User: The target is a hemerythrin-like domain-containing protein from Agaricomycetes, and the binder is a nanobody.

Target sequence: MSRIVSTIRSLAQRPYFSNLFSSSRATKRPQSPTNSITTMSTSAMEERRWNRLSEHMNQFHEHFKREFNELYDLADGSFNKRGMNLRLYLRKADDLCRFLTNHHTIEERHVFPLLGKRMPEFRANKEHIKSHQGIHDGLDKLTALLEKWKADPKEYSPEDMRACLDSWREVLFIHLDAEVRDLGGENLKKYWTLKEVERFPF

Starting design: QVKLEESGGGLVQAGGSLRLSCAASGRTELINAVGWFRQTPGKERELVAAIDFEIGLIHYADSVKGRFTISRDNAKSTVYLQMNSLKPEDTAVYYCAAKLFLGPYNYWGPGTQVTVSS

How does the binder sit?

Expert: All structures and outcomes here are computed predictions, with no binding measurements behind them. Numbering is sequential along each chain, not an antibody scheme.

The site is largely helical. In the binder's CDR3, F101 and L102 lie against target M57, F60 and their neighbours, while L100 and G103 meet the target's terminal F202. CDR2 covers target L20 and F21 and reaches F60, H63 and H103. In CDR1, L30 touches target H110.

User: Is A50G, in CDR2, favourable or unfavourable for binding?

Expert: Neither; it looks neutral in the prediction. Removing the methyl group nearly ends the contact with target F21, while binder I55 picks up target F64. The starting design remains the current lead.

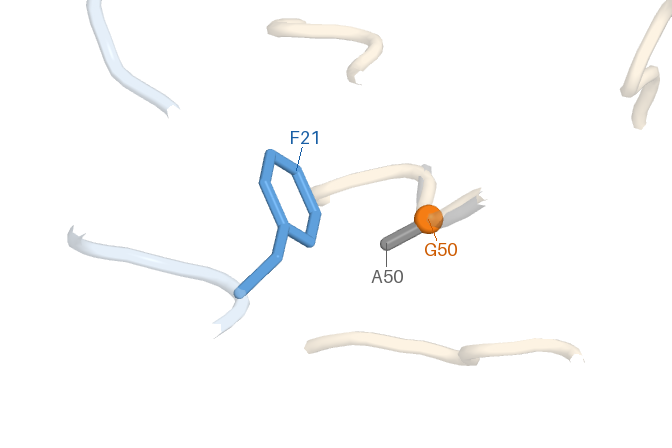
A50G beside target F21, with the old side chain in gray, the new in orange and target residues in blue. These views use one predicted model apiece and draw its polar contacts as dashes; the description keeps to bonds found in a majority of the models.

User: I only have budget for improvements. Does L102Y qualify?

Expert: It doesn't; predicted binding goes down. This CDR3 leucine nestles among target L53, H56, M57, F60 and F202. With tyrosine, the binder has no reliable placement, perhaps because the ring fits that space poorly.

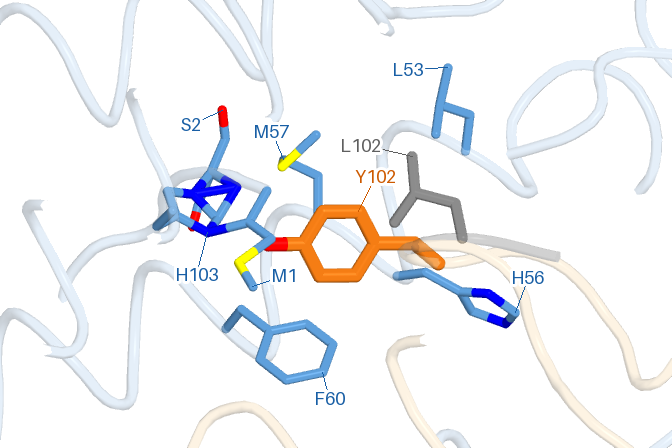
L102Y with target L53, H56, M57 and F60.

User: Does I51L leave affinity intact?

Expert: Yes, predicted affinity is intact. This CDR2 isoleucine only grazes target F21, and leucine makes no lasting contact. The binder shifts, but nothing is gained, so I51 stays.

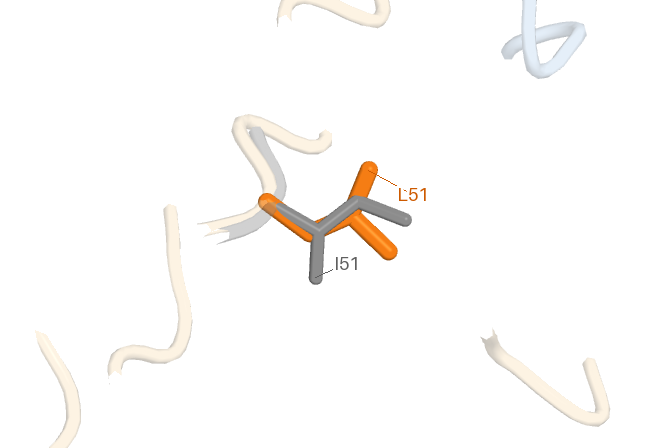
I51L, with the old binder overlaid on the new pose.

User: With E54L, would you call the binder stronger or weaker?

Expert: Much stronger, by prediction. The CDR2 glutamate lies against target F60 and hydrogen-bonds to target H103; leucine instead meets target Y16 and F99. These aromatic surroundings probably suit a hydrocarbon better than a charge. Binder I55 loses target H63, but binder K99 gains a hydrogen bond to the target's N19 backbone, and binder P104 reaches target R52. This becomes the current lead.

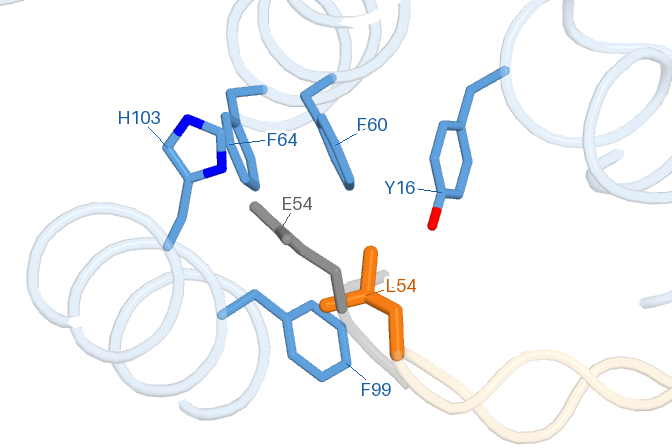
E54L among target Y16, F60, F99 and H103.

User: If the lead carried F101K, would binding get stronger?

Expert: No, it is predicted to weaken sharply. The CDR3 ring contacts target M57, F60, H103, I106, E107 and V111, and the lysine design finds no dependable pose. It likely trades broad nonpolar contact for a poorly accommodated charge.

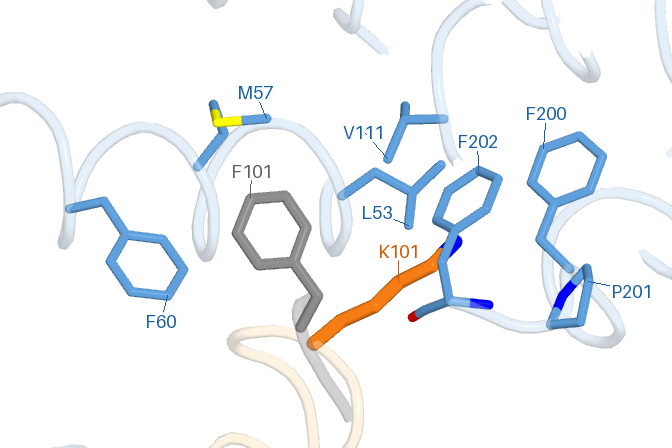
F101K overlaid on the earlier pose, with target M57, F60 and V111.

User: Is L102W favourable or unfavourable?

Expert: Strongly unfavourable in the prediction. In the current lead, leucine keeps its pocket while its backbone hydrogen-bonds to target H56 and F202. Tryptophan leaves the binder's position uncertain, plausibly through crowding.

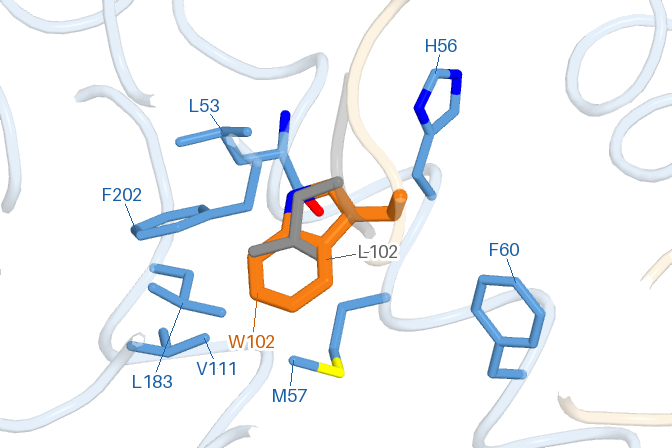
L102W with target L53, H56, M57 and F60.

User: Does N32D, in CDR1, earn a place in my budget?

Expert: It doesn't; predicted binding falls steeply. Asparagine rests against target F60, and the aspartate design has no trustworthy pose. Their shapes are similar, so the likely problem is negative charge beside a nonpolar ring.

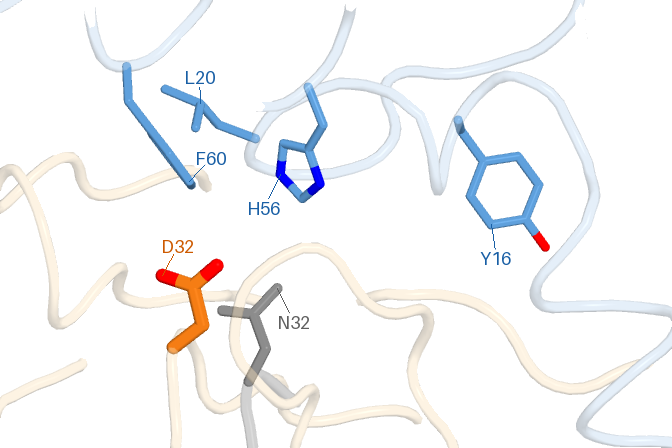
N32D with target Y16, L20, H56 and F60.

User: Does affinity survive L102V?

Expert: No, predicted affinity drops greatly, and no clear binding arrangement emerges. Valine is hydrophobic but shorter, and may not span the pocket between target L53, M57 and F60 as leucine does.

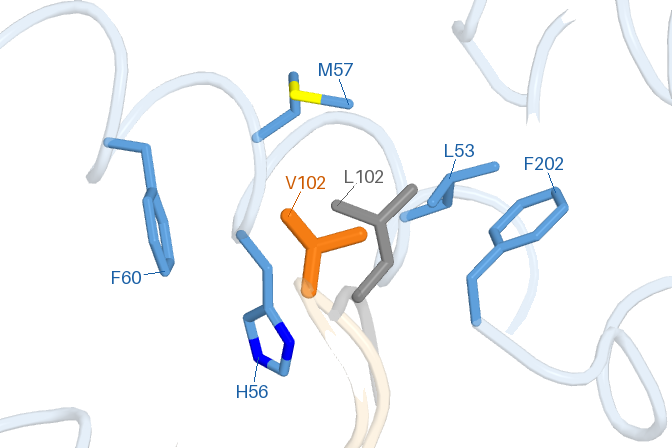
L102V with target L53, M57, F60 and F202.

User: Would L100Y make a stronger or weaker binder?

Expert: Weaker, as modelled. Tyrosine keeps this CDR3 leucine's contact with target F202 and adds P201. However, the binder shifts: its N32 leaves target F60, and its L54 exchanges target Y16 for target N102. The local gain may not repay that rearrangement.

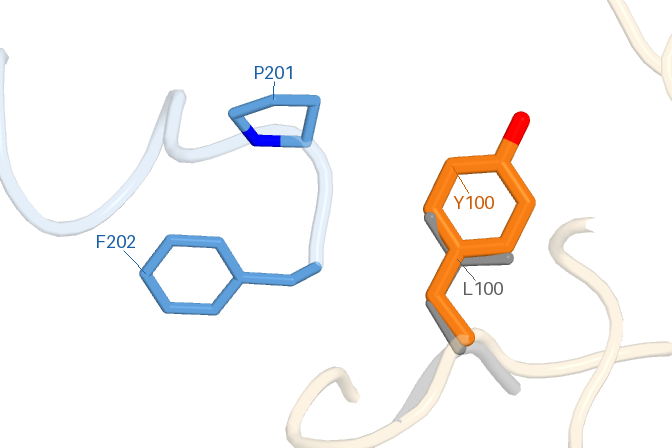
L100Y beside target P201 and F202.

User: Would L102F strengthen binding?

Expert: No, it is expected to weaken greatly, with no reliable pose to replace leucine's contacts around target M57 and F60. Alongside tyrosine, tryptophan and valine, this suggests the pocket selects for shape as well as hydrophobicity.

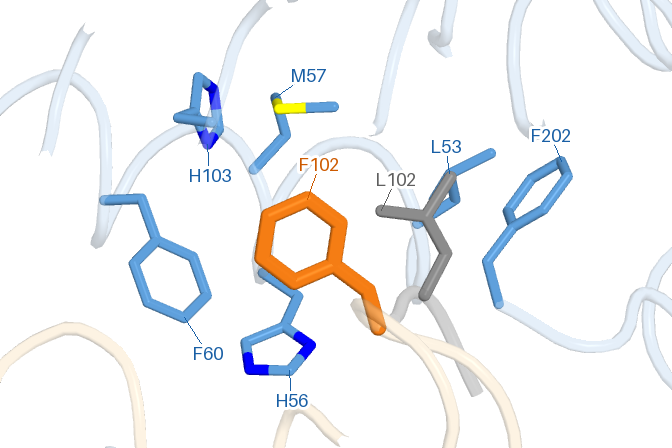
L102F with target H56, M57, F60 and F202.

User: Are I55L and N106D together favourable or unfavourable?

Expert: Favourable in the prediction, and both join the current lead. In CDR2, I55 touches target F17 and F99, whereas L55 meets target Y16, F60, H63 and F64. As the binder shifts, its L54 trades target Y16 and F99 for target I106, and its D52 loses target L20. Binder position 106, in CDR3, has no steady contact before or after. Leucine may fit the aromatic cluster better, but neither substitution can be credited separately.

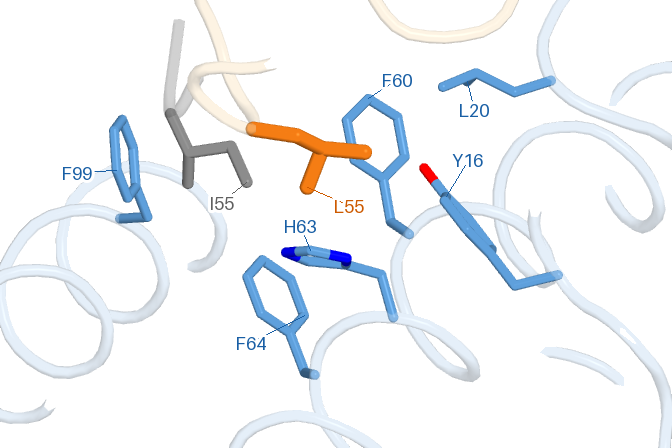
I55L with target Y16, F60, H63 and F64, the old binder overlaid on the new pose.

User: Does K99Y qualify as an improvement?

Expert: It doesn't; predicted binding declines. The CDR3 lysine hydrogen-bonds to the target's L20 backbone. Tyrosine lies against that residue and hydrogen-bonds to target S24 and H56. The binder moves, gaining contacts with target Y16, F17 and F21, while its L100 loses target F202. That loss may matter, but the contacts don't clearly explain the result.

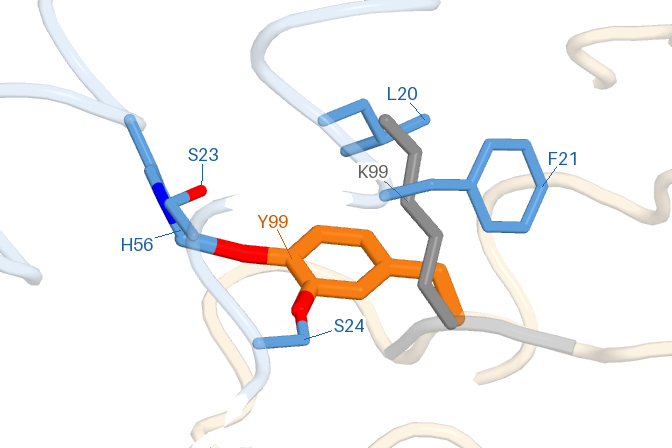
K99Y with target L20, S24 and H56, the old binder overlaid on the new pose.

User: Do L54F and L55M together leave affinity intact?

Expert: No, predicted affinity drops. F54 touches target F60 and I106, as leucine does. M55 keeps target H63 but exchanges Y16, F60 and F64 for F17 and F99 as the pose shifts. The leucine pair may fit more snugly, though either substitution could be responsible.

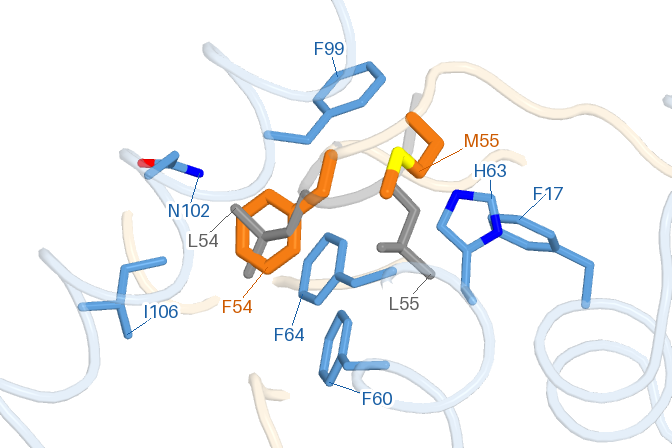
L54F and L55M with target F17, F60, H63, F99 and I106.

User: Is a design with L30E and G103R stronger or weaker?

Expert: Weaker, by prediction. E30 loses the leucine's contact with target H110. R103 hydrogen-bonds to the target backbone at E198 and F200, but brings its positive charge near target R52. The binder shifts, losing the backbone hydrogen bonds from its positions 102 and 103 to target F202, along with its L100 contact there and its N32 contact with target F60. Repulsion could contribute, but the substitutions' effects cannot be separated.

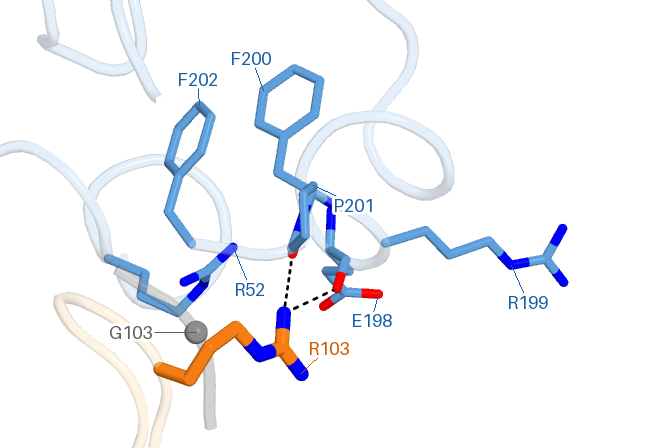
G103R with target R52, E198, F200 and F202.

User: If the lead carried D52N, would binding get stronger?

Expert: Yes, it is predicted to. The CDR2 aspartate only brushes target L20 and F21, while asparagine settles against F21. In the adjusted pose, binder L55 gains target L20, binder L57 gains target F21, and binder G103's backbone hydrogen-bonds to target H56. Removing the charge probably lets the loop approach this nonpolar patch. This is now the current lead.

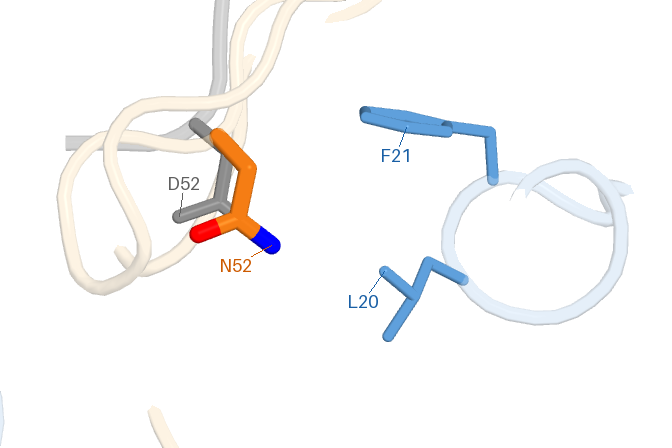
D52N beside target L20 and F21.

User: Is N32D combined with L102T favourable or unfavourable?

Expert: Very unfavourable, as computed. D32 still touches target F60. T102 keeps target L53 and H56 and hydrogen-bonds to target R52 and F202, but loses leucine's contact with M57 and F60. The binder shifts, and its L100, G103 and P104 also lose contacts. Threonine probably underfills the pocket, although N32D alone is already costly in the earlier lead.

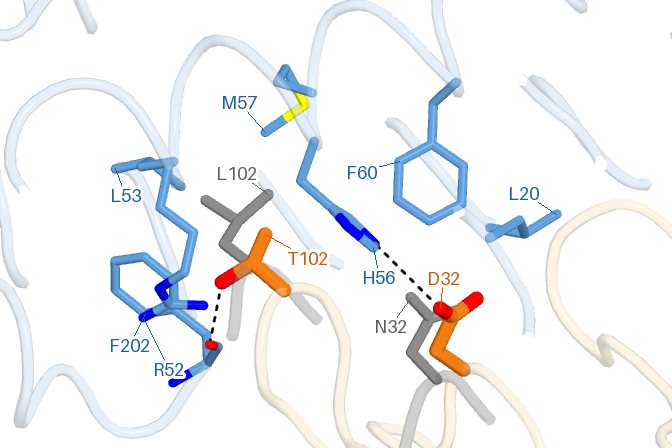
N32D and L102T with target L53, H56, M57, F60 and F202.

User: Which design is best overall?

Expert: The one carrying D52N, E54L, I55L and N106D. It is predicted to bind far better than the start, with a confidently modelled interface.

Final design: QVKLEESGGGLVQAGGSLRLSCAASGRTELINAVGWFRQTPGKERELVAAINFLLGLIHYADSVKGRFTISRDNAKSTVYLQMNSLKPEDTAVYYCAAKLFLGPYDYWGPGTQVTVSS

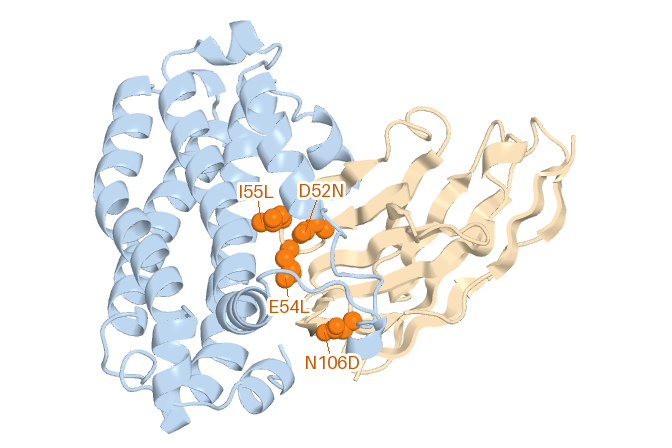
The final complex, with the target in pale blue, the binder in pale orange and substituted side chains as orange spheres.

User: What does this target want from a binder?

Expert: The predictions favour a closely fitted, mostly nonpolar surface around target F60. In CDR3, they favour phenylalanine at binder 101 and leucine at 102, whose backbone also bonds to target H56 and F202. In CDR2, they favour leucines at binder 54 and 55 against target F60, F64 and I106, and a neutral asparagine at 52 beside target F21. Binder N32, K99 and L100 are best kept, while 50 and 51 tolerate the small changes tried.

They disfavour negative charge at binder 32, 52 and 54, lysine at 101, and aromatic rings or valine at 102. Extra local contacts, such as tyrosine makes at 99 or 100, can come with a shifted pose and weaker predicted binding.